# Shaping a nanobody against an RNA polymerase sigma factor

The target is an RNA polymerase sigma factor from a Saprospiraceae bacterium: MEEADIIKGCLSGNQKAYKALVDTYSAYLFAICKRYVIENTLAQDCLQESLIQIINKIHLYEERGKFKSWMGSVTVKKCLDILRKEKRHISAELDKVKEPMNDELISLKLEKEDVMRFLETIPSQYRIAVNMFLVEGYSHKEIGNYLGITESSSRSLVSRARKMVAEAFDNESMKISFLKRNIEDSKLKIIRS

The starting nanobody, numbered sequentially along its chain: QVQLQESGGGLVQAGGSLRLSCAASGSISSFSNIGWYRQAPGKLRELVAAIRKDGSTTYADSVKGRFTISRDNAKNTVYLQMNSLKAEDTAVYYCNAMNLSGGQFNVYWGQGTQVTVSS

Computed backbone of the complex, before any changes:
């Protein structure tokens, strides 16, 4: 069943369309849940709540060709709501250390796959902020609104989280660096850019 | 395979009350979420109230303080007590149940019951 048929059927309450929605997108949505919530049982709760919310809000979906990312946005918001109910996992103390000056440069140095691989190695409040900014594309204003913190605090969380991910990637890279440095794609990237 | 049957709809004056019932053909304690949606003419279906397996409840902002969802697991029935009804509450009300079974997320709907609130 094509995406357009799934959307139309869900809007009309069609059972085959709901089944197709779940069959087509559950793995994608669950992967989003796991980036925020590492524990499997809570991540499955997030998925269920997200599917319920997607069905409830599908009439608000307006942009053609963006259904998958729209569902992802609904899923992230639901994960954040559930995390709040689990008592302030997203609360953060700001460090005295100044924010790195190269936020855009850090984003350019780390691919989304690198961030995803190391997300389980950082504390939950930093994992949430870096996911929202680097992976989902939320602004610091939006992150601040969802987390109940200032835009400035969101910048600090993301900056610190980027550093933690970069350090984790470098440590992993030291163990397997000879394989990654010899890969043709790394050489091609340097030559062509 | 689960069937849901709504009852208790009808015509009521503004400020009045109705109680909707949703009888399930199987155990309701197995559902992750069960509740009520409504659809007014020319509108899309929207959540009214839901009760989760752990007993926690969710309400649409438009009905908070006026509507109460409850369940009776022994009777396999979910109730929606609707007080202080407004014209804006006029809709077809659908019972809905959701669970994860056999690695699949299943969604079940009743046939709906009409609620009409006269001014």
């Amino acid at each position: 069943m094509e995406e357009a048929d799934i959307i139309k059927g869900c809007l009309s309450g069609n059972q085959k369309a709901y089944k197709a929605l779940v069959d087509t997108y559950s793995a994608y949505l669950f992967a989003i849940c796991k980036r925020y919530v590492i524990e499997n049982t809570l991540a499955q709760d997030c998925l269920q709540e997200s599917l319920i919310q997607i069905i409830n809000k599908i009439h608000l979906y307006e942009e053609r060709g963006k259904f998958k990312s729209w569902m992802g946005s609904v899923t992230v918001k639901k994960c954040l709501d559930i995390l709040r109910k689990e008592k302030r996992h997203i609360s953060a103390e700001l460090d005295k250390v100044k924010e790195p000056m190269n936020d855009e440069l850090i984003s350019l140095k780390l691919e989304k796959e690198d961030v995803m691989r190391f997300l389980e190695t950082i504390p939950s409040q930093y994992r949430i902020a870096v996911n929202m900014f680097l992976v989902e594309g939320y602004s610091h204003k939006e992150i601040g609104n969802y987390l109940g913190i200032t835009e400035s605090s969101s910048r600090s969380l993301v900056s610190r989280a980027r550093k933690m991910v970069a350090e984790a990637f470098d440590n992993e890279s030291m163990k397997i660096s000879f394989l990654k440095r010899n890969i043709e794609d790394s050489k091609l990237k340097i030559i062509r850019s | 395979q689960v069937q849901l049957q709504e009852s208790g709809g009808g015509l009521v004056q503004a400020g009045g009350s109705l109680r909707l019932s949703c009888a399930a053909s199987g155990s309701i304690s197995s559902f992750s979420n069960i509740g009520w949606y409504r659809q007014a003419p020319g509108k899309l279906r929207e959540l009214v109230a839901a009760i989760r397996k752990d007993g926690s409840t969710t309400y649409a902002d438009s009905v908070k303080g006026r509507f109460t969802i409850s369940r009776d697991n022994a009777k396999n029935t979910v109730y929606l007590q609707m007080n202080s009804l407004k014209a804006e509450d006029t809709a077809v009300y659908y019972c809905n149940a959701m669970n994860l079974s056999g690695g699949q997320f299943n969604v079940y709907w009743g046939q709906g019951t009409q609620v009409t609130v006269s001014s």

All structures and outcomes here are computed predictions, with no experiment to confirm them.

## CDR1 beside target Gln48

Problem: What happens when binder Ser32 is changed to Asn?

Solution: The mutation is expected to reduce affinity. Ser32 hydrogen-bonds to target Gln48. Asn can also form hydrogen bonds, but the variant cannot be placed reliably on the target, so its contacts are unknown. The starting design remains the baseline, the best design so far.

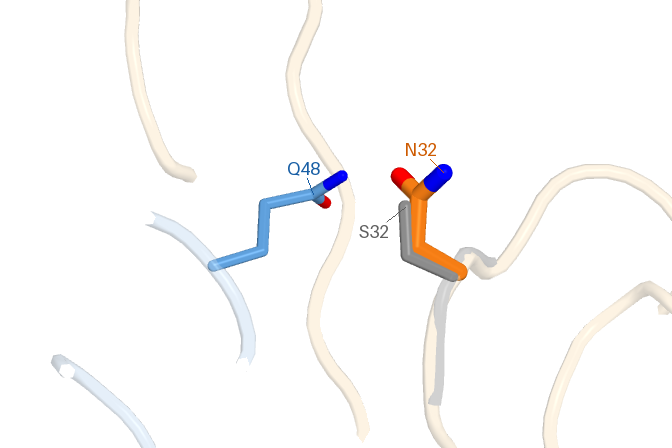
Ser32 to Asn overlaid on the baseline pose near target Gln48, with the old side chain gray, the new one orange and target residues blue. Each close-up shows one of several predicted models, with close polar atoms joined by dashes; a bond that most other predictions lack is treated as absent in the text.

Problem: How does binder Ser32 to Gly fare?

Solution: It is also predicted to be deleterious and is dropped. Gly lacks the hydroxyl that reaches target Gln48 and may loosen the loop, though an uncertain binding mode leaves the cause open.

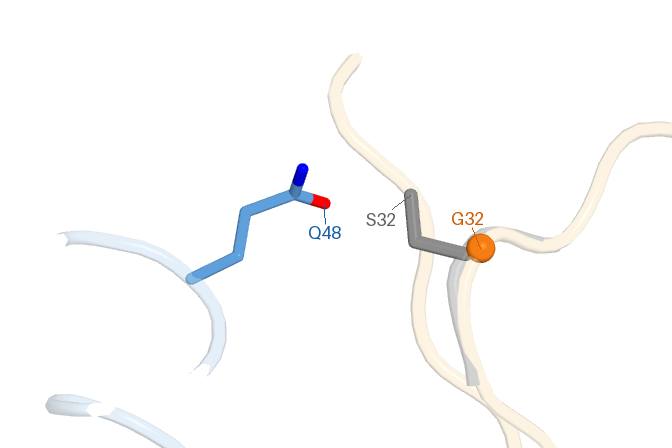
Ser32 to Gly overlaid on the baseline pose near target Gln48.

## CDR3 against the target helices

Problem: What does binder Met98 to Ile do?

Solution: This trial is expected to reduce affinity, so Met stays. Met98 lies against target Ile52 and Ile55. Its flexible chain may fit there better than one branched near the backbone, but no dependable model of the variant confirms this.

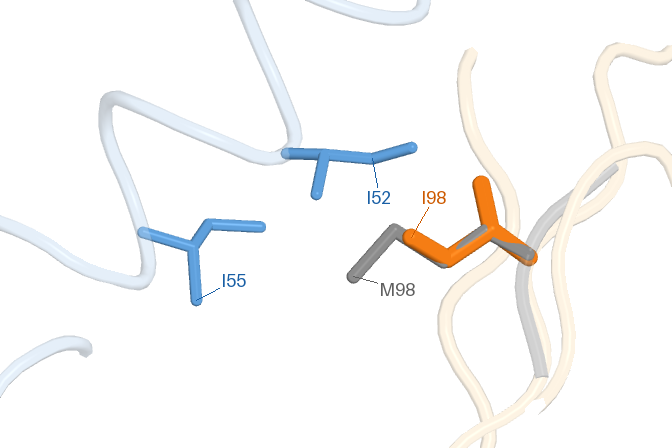
Met98 to Ile overlaid on the baseline pose, with target Ile52 and Ile55.

Problem: What is the effect of binder Asn99 to Ser?

Solution: The effect is predicted to be deleterious, and Asn is retained. Asn99 only grazes target Gln48, and the variant's placement is unclear, so the contacts do not explain the result.

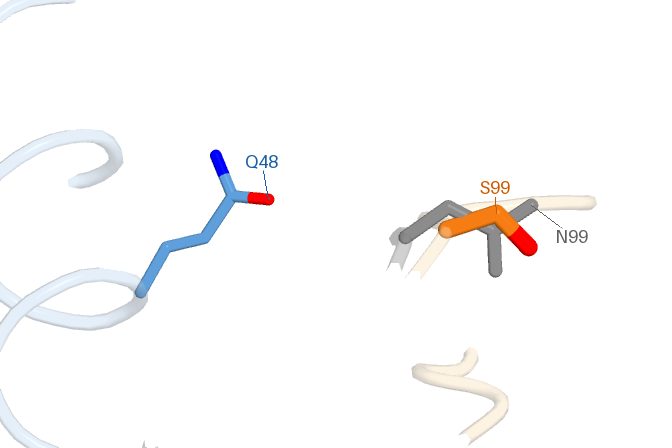
Asn99 to Ser overlaid on the baseline pose near target Gln48.

Problem: How does the design respond to binder Val107 to Tyr?

Solution: Tyr is expected to reduce affinity and is not adopted. Val107 rests against target Tyr18 while its backbone hydrogen-bonds to target Gln15. An aromatic ring might disturb that close approach, although the variant gives no trustworthy complex to inspect.

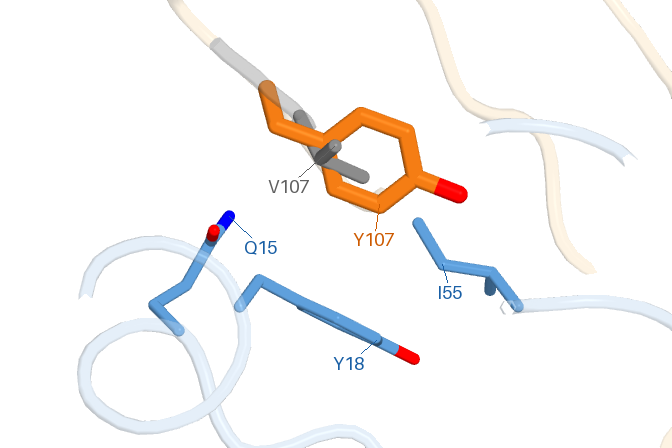
Val107 to Tyr overlaid on the baseline pose, with target Gln15, Tyr18 and Ile55.

Problem: What follows from binder Phe105 to Val?

Solution: The mutation is predicted to be deleterious, leaving the baseline unchanged. Phe105 covers a hydrophobic patch formed by target Val22, Leu51 and Ile52. Val is also nonpolar but may be too short to reach it, a tentative explanation because the variant's binding mode is unresolved.

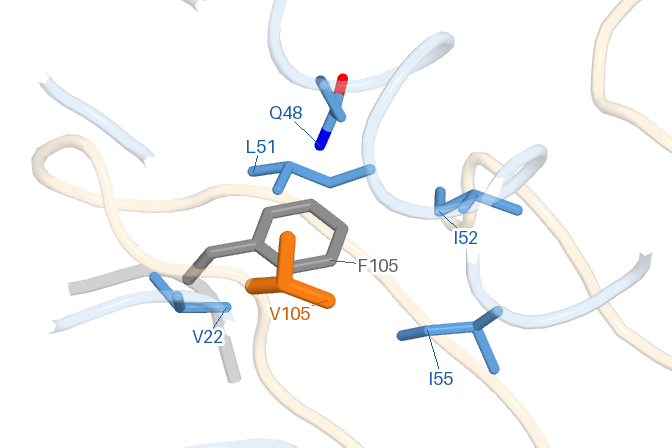
Phe105 to Val, with target Val22, Gln48, Leu51, Ile52 and Ile55.

Problem: What follows from binder Phe105 to Leu?

Solution: Leu is expected to enhance affinity greatly, and this design becomes the baseline. Leu105 keeps the contact with target Val22 and trades Leu51 and Ile52 for Ile55. Elsewhere, binder Ser32 loses its hydrogen bond to target Gln48. The contacts alone do not explain so large a gain, but shape plausibly matters: Leu reaches farther than Val without the rigid ring of Phe.

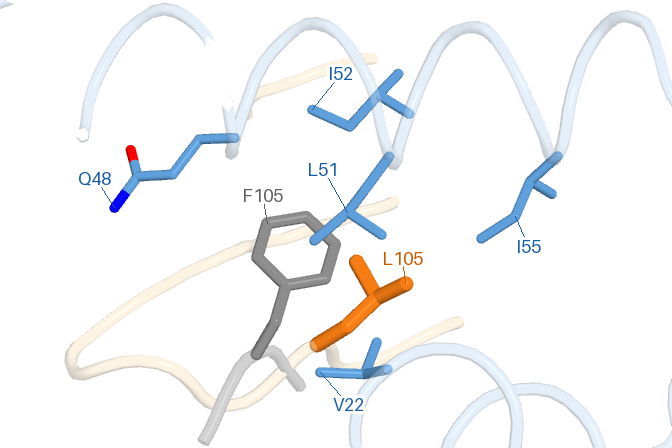
Phe105 to Leu, with target Val22, Gln48, Leu51, Ile52 and Ile55.

## Polar contacts across the three loops

Problem: In CDR2, what does binder Thr58 to Glu do?

Solution: It is predicted to be beneficial and joins Leu105 in the baseline. Thr58 has no lasting contact with the target, whereas Glu58 forms a salt bridge with target Lys57 and a hydrogen bond to target Gln53. The added length and negative charge probably bring these partners within reach.

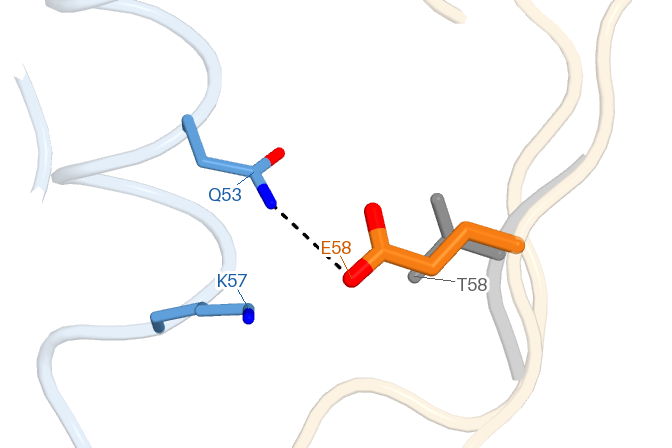
Thr58 to Glu, with target Gln53 and Lys57.

Problem: In CDR3, how does binder Val107 to Trp fare?

Solution: Trp is expected to reduce affinity sharply and is rejected. The variant finds no convincing position on the target. As with Tyr, bulk may be incompatible with the backbone hydrogen bond to target Gln15 and the packing against target Tyr18 that Val provides.

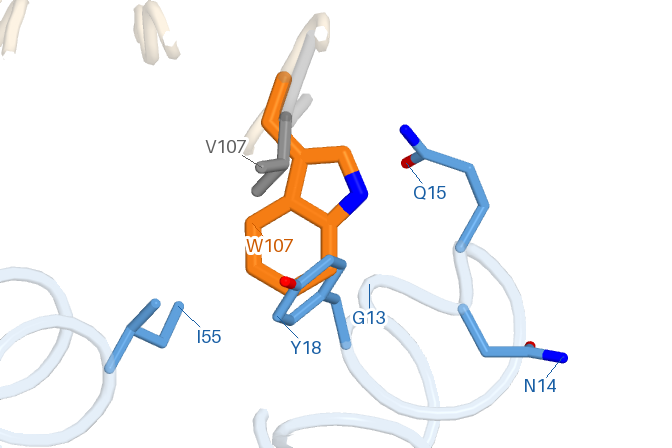
Val107 to Trp overlaid on the baseline pose, with target Gly13, Asn14, Gln15, Tyr18 and Ile55.

Problem: In CDR1, what comes of binder Ser32 to Asp?

Solution: This mutation is predicted to be neutral, so Ser stays. In the current baseline, Ser32 merely brushes target Ile52. Asp32 packs against that residue and restores a hydrogen bond to target Gln48. The cost of stripping water from a carboxylate may cancel what those contacts offer.

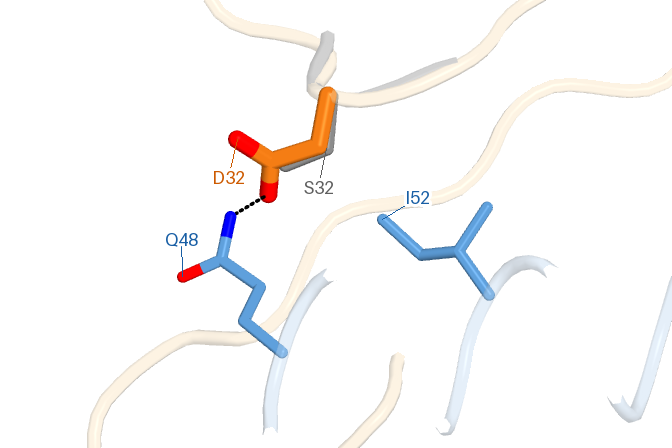
Ser32 to Asp, with target Gln48 and Ile52.

Problem: In CDR2, what is the effect of binder Arg52 to Ser?

Solution: Affinity is expected to stay about the same, and the baseline keeps Arg. Arg52 forms a salt bridge with target Glu49, hydrogen-bonds to target Gln53 and leans on target Ile52, while Ser makes no persistent contact. However, Arg also sits near the positive charge of target Lys78, and relief from that repulsion may offset the lost interactions.

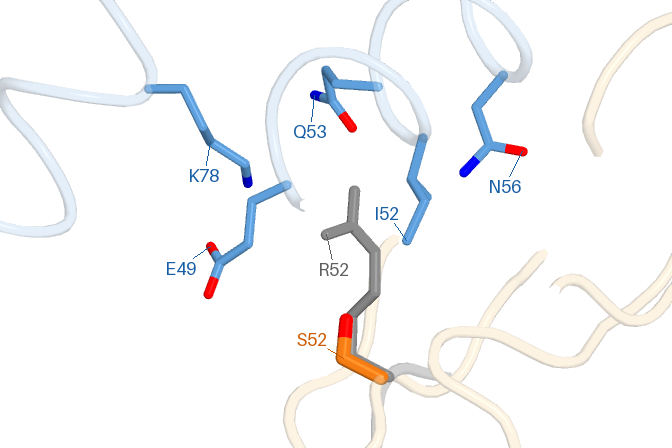
Arg52 to Ser, with target Glu49, Ile52, Gln53, Asn56 and Lys78.

Problem: What happens with binder Glu58 to Tyr?

Solution: The change is predicted to be strongly deleterious, so Glu is retained. Tyr loses the links to target Lys57 and Gln53 and makes no stable replacement. Binder Arg52 also slips off target Ile52, although binder Ser32 regains its hydrogen bond to target Gln48. With both Thr and Tyr faring worse than Glu, negative charge seems to be what this position rewards.

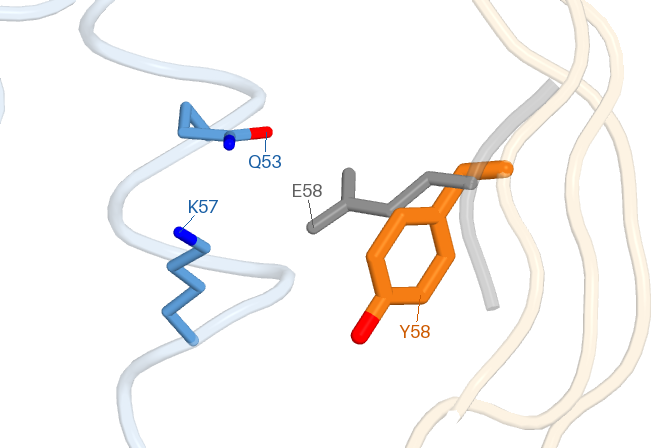
Glu58 to Tyr, with target Gln53 and Lys57.

## CDR3 around target Tyr18 and Val22

Problem: What does binder Val107 to Glu do?

Solution: Glu is expected to reduce affinity greatly and is discarded. It would put a charge where Val makes a nonpolar contact with target Tyr18, and could upset the backbone bond to target Gln15. This is an inference, since the variant cannot be positioned with confidence.

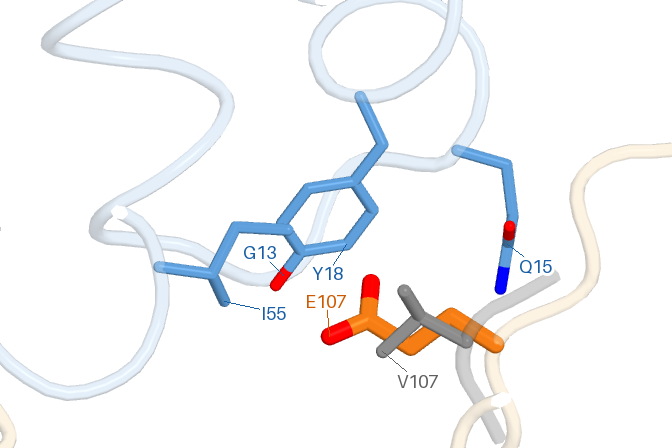
Val107 to Glu overlaid on the baseline pose, with target Gly13, Gln15, Tyr18 and Ile55.

Problem: How does binder Val107 to Tyr fare with Leu105 and Glu58 present?

Solution: Against this baseline it is predicted to be strongly deleterious, and Val stays. Again no reliable complex emerges. Tyr, Trp and Glu are all larger than Val, which suggests limited room beside target Gln15 and Tyr18.

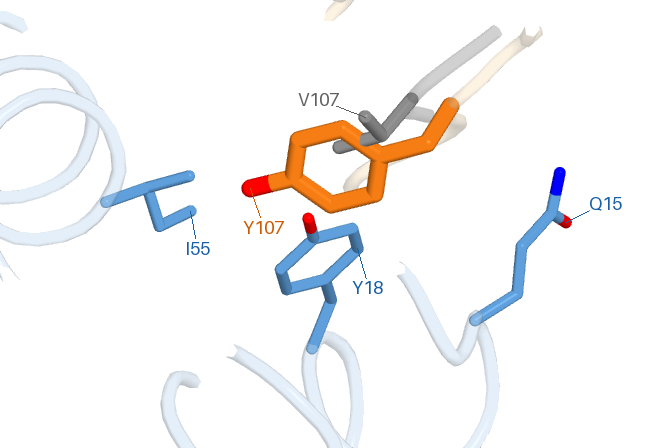
Val107 to Tyr, with target Gln15, Tyr18 and Ile55.

Problem: What comes of binder Leu100 to Trp?

Solution: Trp is expected to enhance affinity and enters the baseline. Leu100 packs only against target Gln48. Trp100 keeps that contact, extends to target Val22 and Leu51, and hydrogen-bonds to the Gln48 backbone. The indole probably suits this site because it combines a broad nonpolar face with an NH donor. Binder Leu105 loses its contact with target Ile55, apparently an affordable cost.

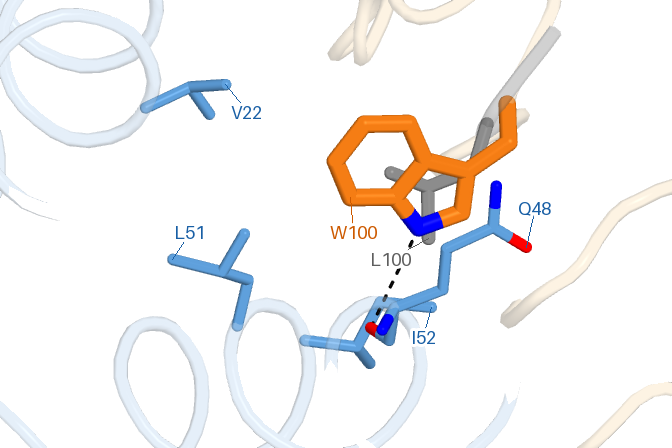
Leu100 to Trp, with target Val22, Gln48, Leu51 and Ile52.

Problem: What is the effect of binder Gln104 to Ser?

Solution: It is predicted to be neutral and is not carried forward. Neither side chain engages the target consistently, which likely explains why the swap matters little.

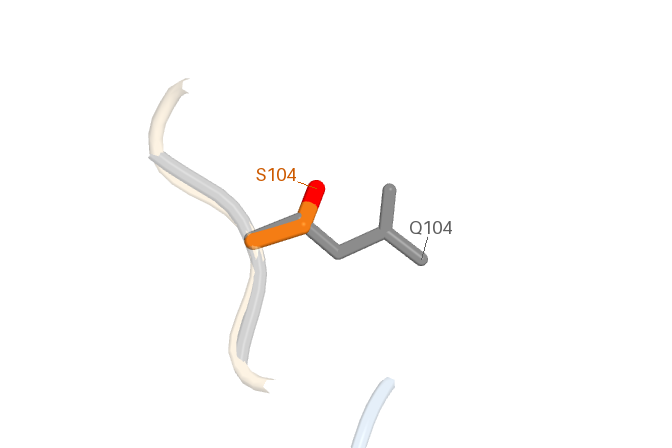
Gln104 to Ser, with no target residue close enough to be drawn.

## The whole interface

The best design carries Phe105 to Leu, Thr58 to Glu and Leu100 to Trp: QVQLQESGGGLVQAGGSLRLSCAASGSISSFSNIGWYRQAPGKLRELVAAIRKDGSTEYADSVKGRFTISRDNAKNTVYLQMNSLKAEDTAVYYCNAMNWSGGQLNVYWGQGTQVTVSS

Together these mutations are expected to enhance affinity greatly over the start, and the interface is modelled with confidence.

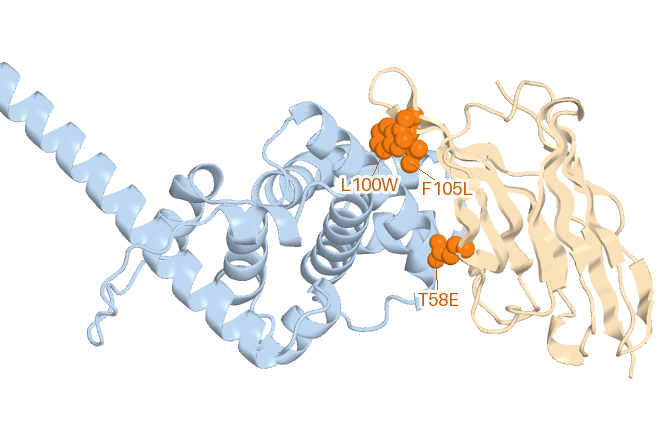
The final complex, with the target pale blue, the binder pale orange and the side chains that differ from the start as orange spheres.

The predictions favor a binder that covers the target's hydrophobic patch with well-fitted CDR3 side chains: flexible Met98 on target Ile52 and Ile55, large Trp100 on target Val22, Gln48 and Leu51, and medium-sized Leu105 on target Val22. Beside them, compact binder Val107 meets target Tyr18 and bonds through its backbone to target Gln15.

In CDR2, they favor acidic Glu58, whose salt bridge to target Lys57 persists in the final model. Binder Asn33 and Tyr37 hydrogen-bond to target Asn56, Asp54 pairs with target Lys85, and framework Leu44 lies on target Leu11 and His59, though no trial tests these positions.

The predictions argue against bulky or acidic residues at binder position 107, Ile at 98, Ser at 99, Val at 105, Tyr at 58, and Asn or Gly at 32. They tolerate Asp at 32 and Ser at 52 or 104, so a contact gained or lost need not change predicted affinity.